# Recognition of Stage III sporulation protein AH by a helical minibinder

The target is Stage III sporulation protein AH from Syntrophaceticus schinkii, possibly a single domain of it. Its binding site lies mainly on β-strands, where hydrophobic side chains are bordered by polar ones and by charges from a neighbouring helix.

Target sequence: MLKEIAGNPASSVETRDHAQQQLMKITERTAREVELEKLVVAQGFKDAVVLIQDQSATVIIQGTSLSGSEAEKIKDVVGRVALLEPGSIYVIPKP

Starting binder, 70 residues: SLEEELAEAKARLMRLMGFPPELAKLIVPAGEHRKVARMVMGMGGGSPEEDAAIEETVERIEELEAEIAS

In silico complex, binder last:
Amino acid sequence: MLKEIAGNPASSVETRDHAQQQLMKITERTAREVELEKLVVAQGFKDAVVLIQDQSATVIIQGTSLSGSEAEKIKDVVGRVALLEPGSIYVIPKP
Amino acid sequence: SLEEELAEAKARLMRLMGFPPELAKLIVPAGEHRKVARMVMGMGGGSPEEDAAIEETVERIEELEAEIAS
Repeated sequence: MLKEIAGNPASSVETRDHAQQQLMKITERTAREVELEKLVVAQGFKDAVVLIQDQSATVIIQGTSLSGSEAEKIKDVVGRVALLEPGSIYVIPKP
Repeated sequence: SLEEELAEAKARLMRLMGFPPELAKLIVPAGEHRKVARMVMGMGGGSPEEDAAIEETVERIEELEAEIAS
């Protein structure tokens, strides 16, 4: 049984459809960000925040420094999951 | 202008979070200042006063964006 769609007869179908599409896009991106954060933490990092944009990703890592090999591990994991080129992945340490 | 005030508020938010303002586009997706601010405050390391300033600055950004859109 389809749930009753709560519609406001005064609002357009286009307006409700646009809102539903935006919610779905945000939900999908948030799910990917959470998955990537878990994978980054699994590499041995204390805490991470992953922020996905259209063609790039930014990874904020708790810590004062990050080795070149650590940065490359993070870019490799994020690039494979998010389907991004390594040059579009930015890893930023936050003390 | 409102757009200049918005740019200044965004730069201030970046500094309060501990980042150079030049990294704003990399760190804060358009329209997601509150989300990023909450995630950064959740990482810790800030004082209650710094966190309050971050919240205030996010509110200022949201006010300015609403003014520009009206």

All structures here are computed, and every verdict on binding is predicted from the modelled interface rather than measured.

At the start, the binder's Phe19, Ile27, Val36, Met39 and Met43 together cover the target's hydrophobic Val49, Leu51, Ile60 and Ile92. Binder Glu32 and Lys35 form salt bridges with target Arg29 and Glu33, respectively.

## Trial 1: G18E

G18E, in the loop after the binder's first helix, makes binding far more likely by the model and is carried forward. Glycine had no consistent partner, while glutamate just grazes target Lys94. The binder also shifts: its Pro29 meets target Leu51, its Ala30 gains a backbone hydrogen bond to target Arg29, and its Phe19 leaves target Ile92. Charge attraction or a less flexible loop may contribute, since the faint lysine contact hardly explains so large a gain.

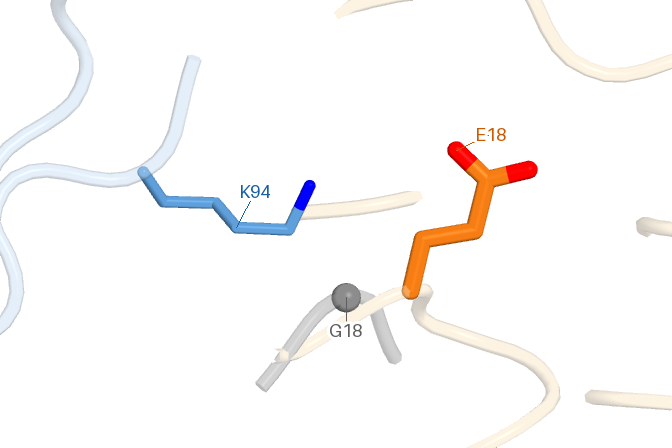
G18E beside target Lys94, with the old side chain in gray, the new one in orange and the target residue in blue. In every panel, a dashed line is a polar contact in that particular model; some don't hold up in repeat predictions, and the text doesn't count them.

## Trial 2: L23S

With L23S in the second helix, the design is predicted to be more likely to bind, and the substitution is kept. Leucine rested against target Ile92, which the small, polar serine scarcely reaches. Other contacts lapse too, including that of binder Leu26 with target Thr58. These losses do not explain the improvement.

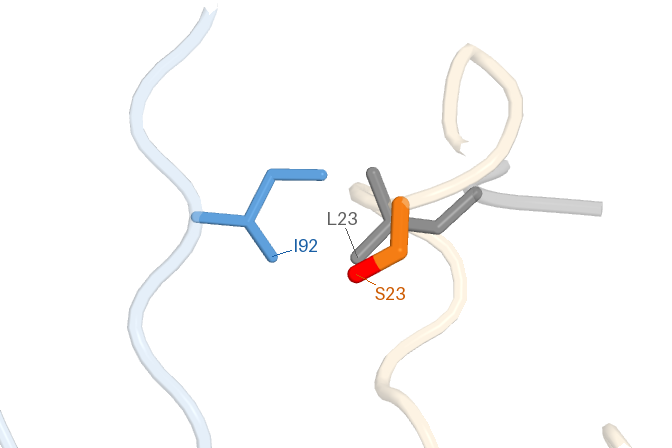
L23S beside target Ile92.

## Trial 3: E32Q

The loop substitution E32Q leaves the modelled likelihood of binding about the same, so glutamate stays. Binder Glu32 pairs with target Arg29 but also lies near the negative Glu33. Neutral glutamine gives up the salt bridge, hydrogen-bonds to target Glu33 and still touches Leu51. The lost attraction and the relieved repulsion plausibly cancel.

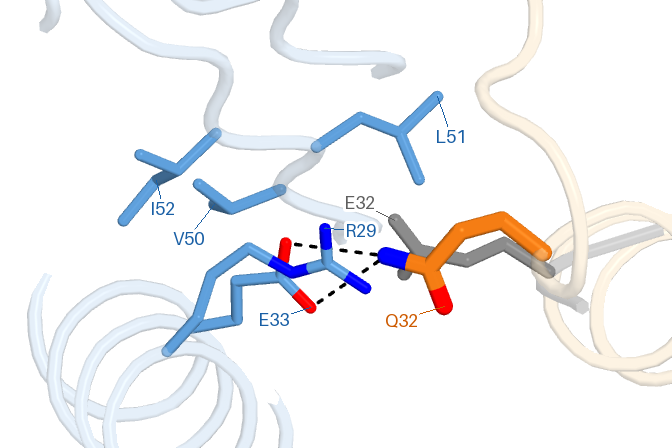
E32Q among target Arg29, Glu33 and Leu51.

## Trial 4: F19W/K25F

Combining F19W in the first loop with K25F in the second helix makes binding far less likely, by the model, and neither is kept. Binder Phe19 lay against target Ile60 and Lys94, and binder Lys25 against target Tyr90. The variant cannot be placed reliably on the target. Either new ring might be hard to accommodate, but this trial cannot separate them.

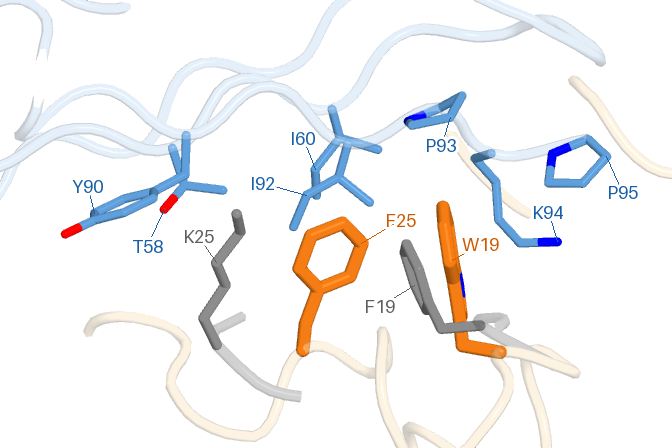
F19W/K25F laid onto the earlier pose, near target Ile60, Tyr90, Ile92 and Lys94.

## Trial 5: F19L

The F19L variant is far less likely to bind in the model and is dropped. Phenylalanine contacted target Ile60 and Lys94, whereas with leucine no dependable binding arrangement emerges. Leucine is hydrophobic but lacks a broad, flat face, which suggests that this loop position needs a particular shape as well as nonpolar character.

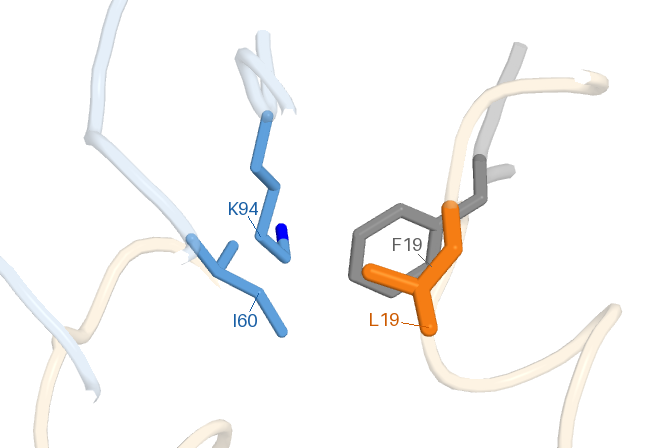
F19L with target Ile60 and Lys94.

## Trial 6: F19W

On its own, F19W makes predicted binding far less likely, and binder Phe19 is retained. The complex becomes too uncertain to show whether tryptophan meets target Ile60 and Lys94 as phenylalanine did. Its larger ring system may not fit. This substitution would suffice to account for trial 4, leaving the effect of K25F unknown.

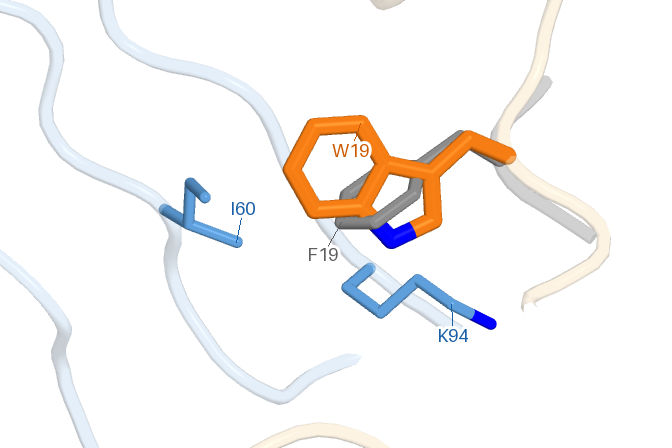
F19W superimposed on the earlier pose, with target Ile60 and Lys94.

## Trial 7: M43K

M43K, in the third helix, gives a design that the model finds less likely to bind, and it is set aside. Methionine leaned on target Gln62 and Lys94, while lysine only brushes Gln62. Bringing a positive charge toward target Lys94 is probably unfavourable, and a new contact between binder Met39 and target Ala48 does not compensate.

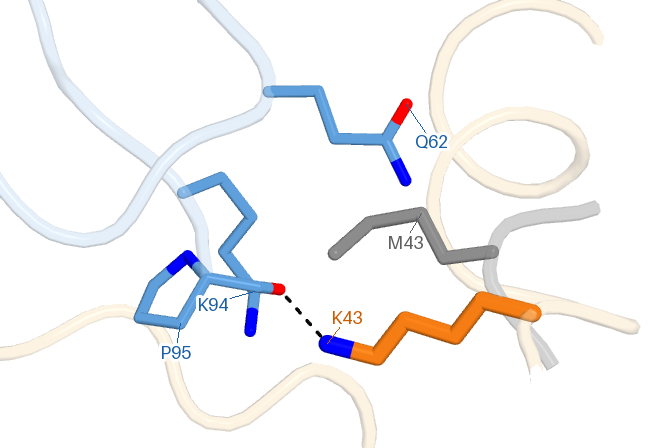
M43K near target Gln62, Lys94 and Pro95.

## Trial 8: P20I/L26P

With P20I/L26P, binding is computed to be far less likely, so both are discarded. Binder Pro20, in the loop, touched target Pro95, and binder Leu26, in the second helix, covered target Ile60 and Ile92. The variant has no reliable placement. Proline lacks the amide hydrogen needed within a helix, and removing one from a loop can loosen it, so either change could be responsible.

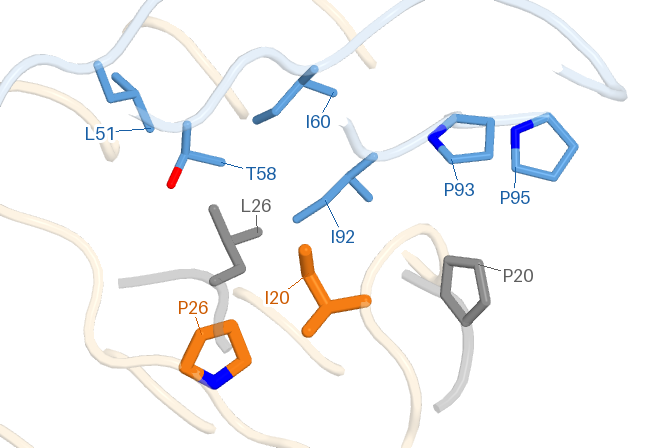
P20I/L26P laid onto the earlier pose, near target Ile60, Ile92 and Pro95.

## Trial 9: M17E

By the model, M17E in the first helix makes the design far less likely to bind, and it is not adopted. Binder Met17 made a backbone hydrogen bond to target Lys94, and the variant's position on the target is unresolved. Glutamate could in principle make that bond too, so the contact does not explain the loss. A charge here may disturb the binder's own fold.

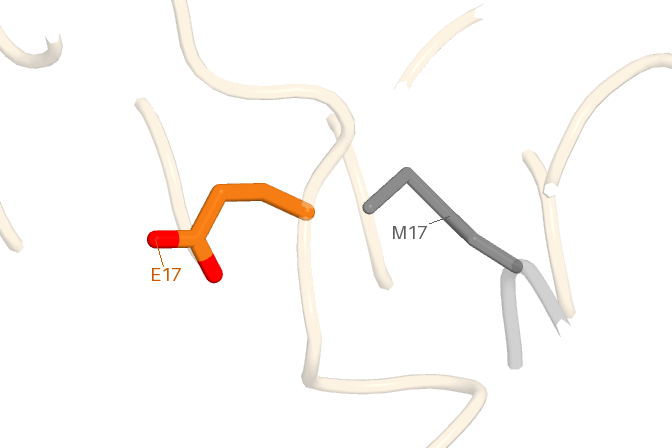
M17E overlaid on the earlier pose, with no target residue close enough to draw.

## Trial 10: M17L/M39F

M17L/M39F, in the first and third helices, is more likely to bind according to the model and becomes the best design so far. Binder Leu17 preserves the backbone hydrogen bond to target Lys94. At binder position 39, phenylalanine keeps methionine's contacts with target Asp47, Val49, Ile60 and Gln62, loses Ile61, and adds Ala48 and Lys94. Binder Val40 also reaches that lysine. A rigid ring may cover these strands better, although neither substitution can be credited alone.

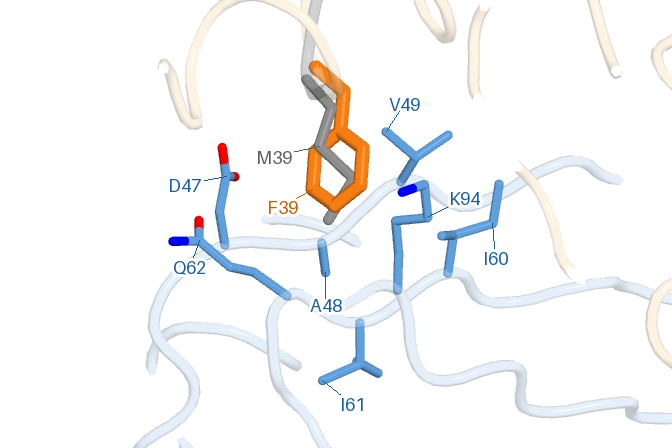
M39F among target Asp47, Ala48, Val49, Ile60, Gln62 and Lys94.

## Trial 11: S70T

S70T, at the binder's C-terminus, is about as likely to bind as the best design so far, by the model, and is not kept. Serine had no lasting contact, while threonine touches target Met1. Chain ends are often mobile, so a contact between them probably adds little.

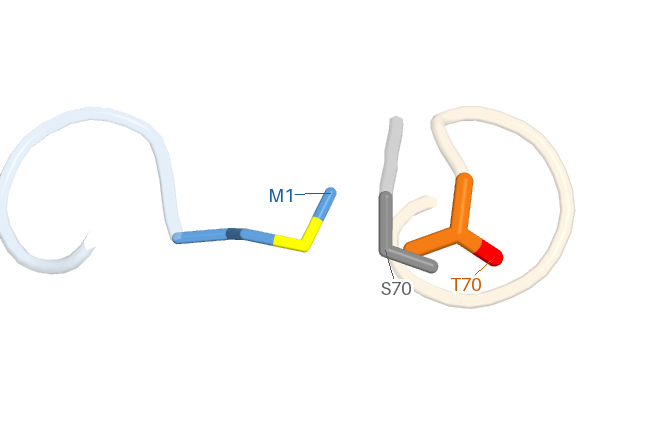
S70T beside target Met1.

## Trial 12: I27Y/P29M

The second-helix pair I27Y/P29M makes modelled binding far less likely and is left behind. Binder Ile27 skimmed target Leu51 and Gln53, but tyrosine finds no regular partner. Binder Pro29 sat against both, and methionine retains only Gln53. Binder Leu26 also moves from target Ile60 to Tyr90, and binder Phe39 loses target Lys94. Added bulk may unseat the helix, though the two effects are not separated.

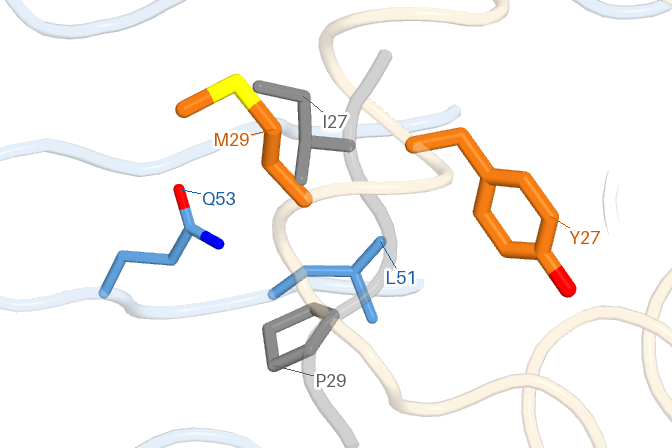
I27Y/P29M near target Leu51 and Gln53, with the old binder laid onto the new pose.

## Trial 13: K35H/M43W

After K35H/M43W in the third helix, the design is predicted to be far less likely to bind, and neither change stays. Binder Lys35 formed salt bridges with target Glu33 and Glu37, touched Val49 and hydrogen-bonded to the Val50 backbone. Histidine, shorter and mostly neutral, offers only a hydrogen bond to Glu37.

Binder Met43 touched target Gln62, Lys94 and Pro95. Tryptophan leaves Pro95 and spreads over the patch used by binder Phe39, which loses target Ile60, Gln62 and Lys94. Lost charge pairing, competition between the rings, or both could explain the result.

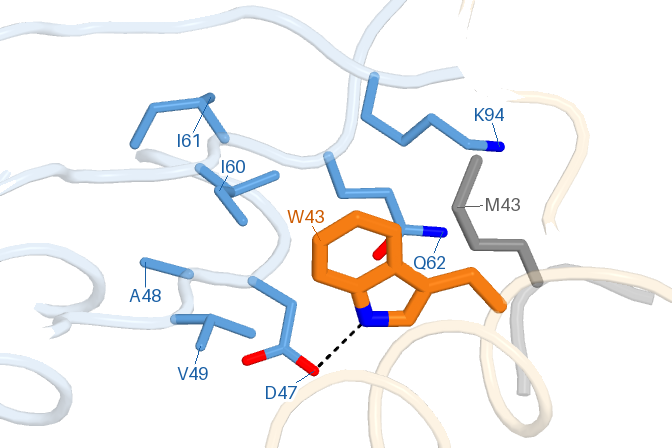
M43W with target Asp47, Val49, Ile60, Gln62 and Lys94.

## Trial 14: F39L

F39L is far less likely to bind, by the model, and is rejected. The binder's ring spanned target Asp47, Ala48, Val49, Ile60, Gln62 and Lys94, but leucine yields no trustworthy complex. Since methionine served here earlier, aromaticity seems not to be essential. The shorter, branched leucine may lack the necessary reach.

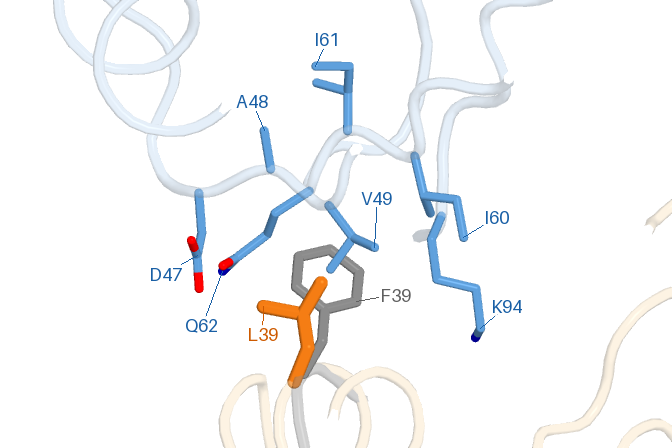
F39L laid onto the earlier pose, near target Asp47, Val49, Ile60 and Gln62.

## Trial 15: F39N

The model judges F39N far less likely to bind, so phenylalanine remains. Where the ring covered the patch around target Val49 and Ile60, no contacts can be assigned with confidence. Asparagine is short and polar, and would probably shield this surface poorly while paying a cost for shedding water.

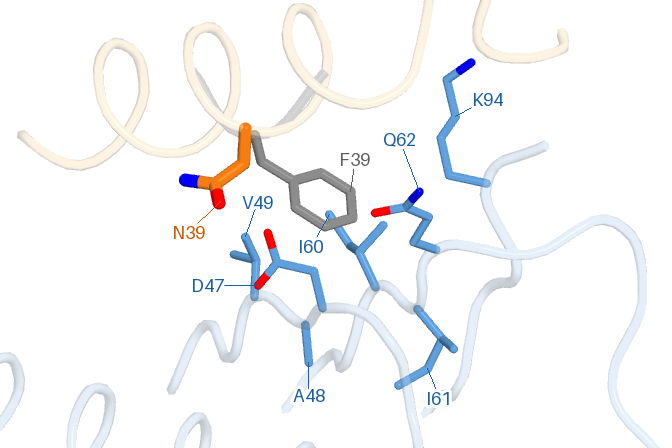
F39N overlaid on the earlier pose, near target Asp47, Val49, Ile60 and Gln62.

## Trial 16: P29A

P29A, in the second helix, makes binding more likely in the model and is carried forward. Proline lay against target Leu51 and Gln53, whereas alanine makes a backbone hydrogen bond to Gln53. Replacing proline frees an amide hydrogen and relaxes the backbone, which may allow this bond. Methionine did not form it in trial 12, perhaps because of its size or the accompanying I27Y.

Elsewhere, binder Glu18 gains a backbone hydrogen bond to target Lys94, which binder Phe39 no longer touches. Binder Ile27 takes over target Ile60 as binder Leu26 moves to target Tyr90.

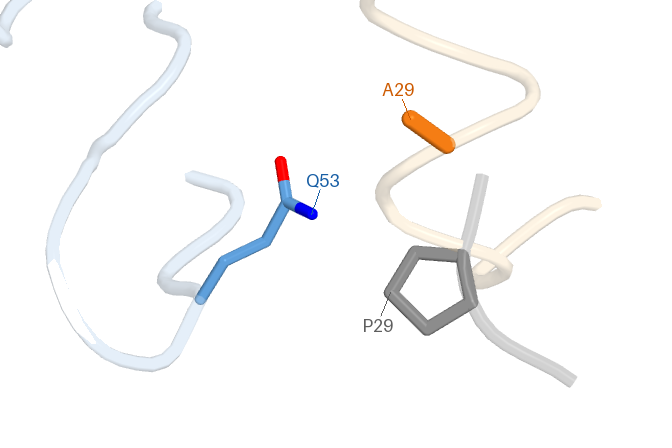
P29A beside target Gln53, with the old binder laid onto the new pose.

## Trial 17: F39I

With F39I, predicted binding is far less likely, and the substitution is dropped. Phenylalanine reached target Asp47, Ala48, Val49, Ile60 and Gln62, of which isoleucine keeps only Val49. The hydrogen bond from binder Glu18 to target Lys94 also disappears. The shrunken footprint supports the inference that this position needs reach.

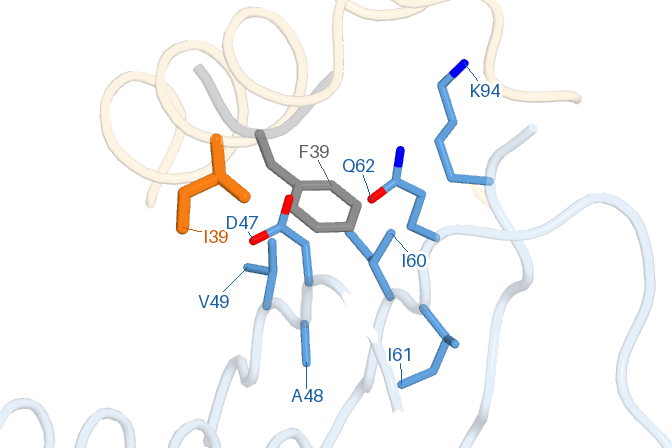
F39I among target Asp47, Ala48, Val49, Ile60 and Gln62.

## Trial 18: F19A

F19A leaves the design far less likely to bind, by the model, and is not retained. In the best design so far, binder Phe19 nestles against target Ile60, Ile92 and Lys94. With alanine the binder cannot be positioned reliably, presumably because a methyl group leaves the ring's space unfilled.

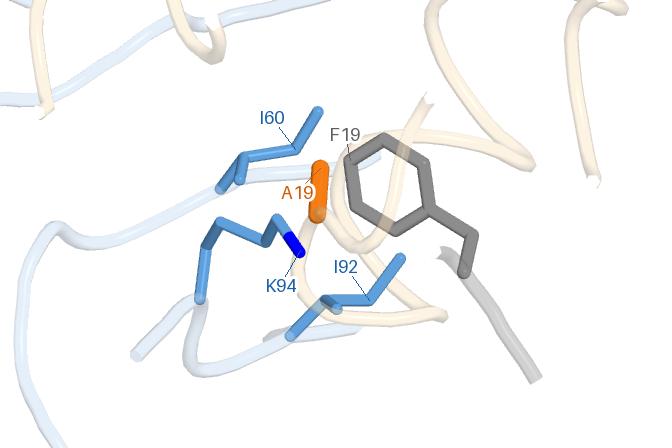
F19A laid onto the earlier pose, with target Ile60, Ile92 and Lys94.

## Trial 19: F19L

F19L, now in a binder carrying M17L/P29A/M39F, is computed to be far less likely to bind and is discarded. Unlike in trial 5, its contacts can be read: leucine keeps target Lys94 but loses Ile60 and Ile92, and binder Glu18 loses its backbone hydrogen bond. The ring appears necessary for reaching these isoleucines from the loop.

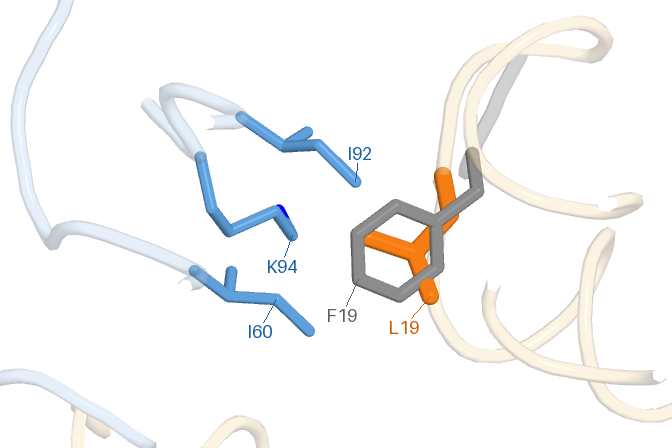
F19L with target Ile60, Ile92 and Lys94.

## The resulting design

The best design overall comes from trial 16 and carries M17L/G18E/L23S/P29A/M39F. By the model it is far more likely to bind than the starting design, and its interface is predicted with confidence.

Final sequence: SLEEELAEAKARLMRLLEFPPESAKLIVAAGEHRKVARFVMGMGGGSPEEDAAIEETVERIEELEAEIAS

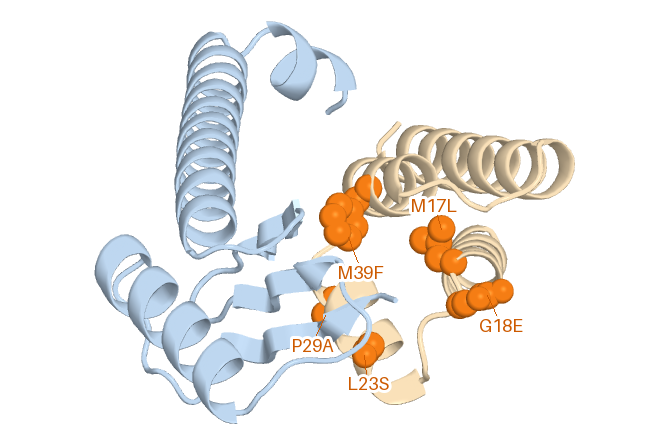
The whole final complex, with the target in pale blue, the binder in pale orange and the side chains that differ from the start as orange spheres.

## What this target wants from a binder

The predictions favour two phenylalanines on the target's strands. Binder Phe19 covers target Ile60, Ile92 and Lys94, and alanine, leucine and tryptophan all fare far worse there. Binder position 39 needs a far-reaching hydrophobic side chain over target Val49, Ile60 and Gln62: phenylalanine or methionine serves, while leucine, isoleucine and asparagine do not.

Around these anchors, the favoured binder has a nonpolar residue at 17, glutamate at 18, serine at 23, alanine at 29 and methionine at 43. It also retains Lys35, paired with target Glu33 and Glu37, and the hydrophobic Leu26 and Ile27, although these positions were varied only in double substitutions.

The predictions argue against glutamate at binder position 17 and lysine at 43. Less certainly, they argue against proline at 26 and extra bulk at 27, 29 or 43. Conservative changes at 32 and 70 make little predicted difference.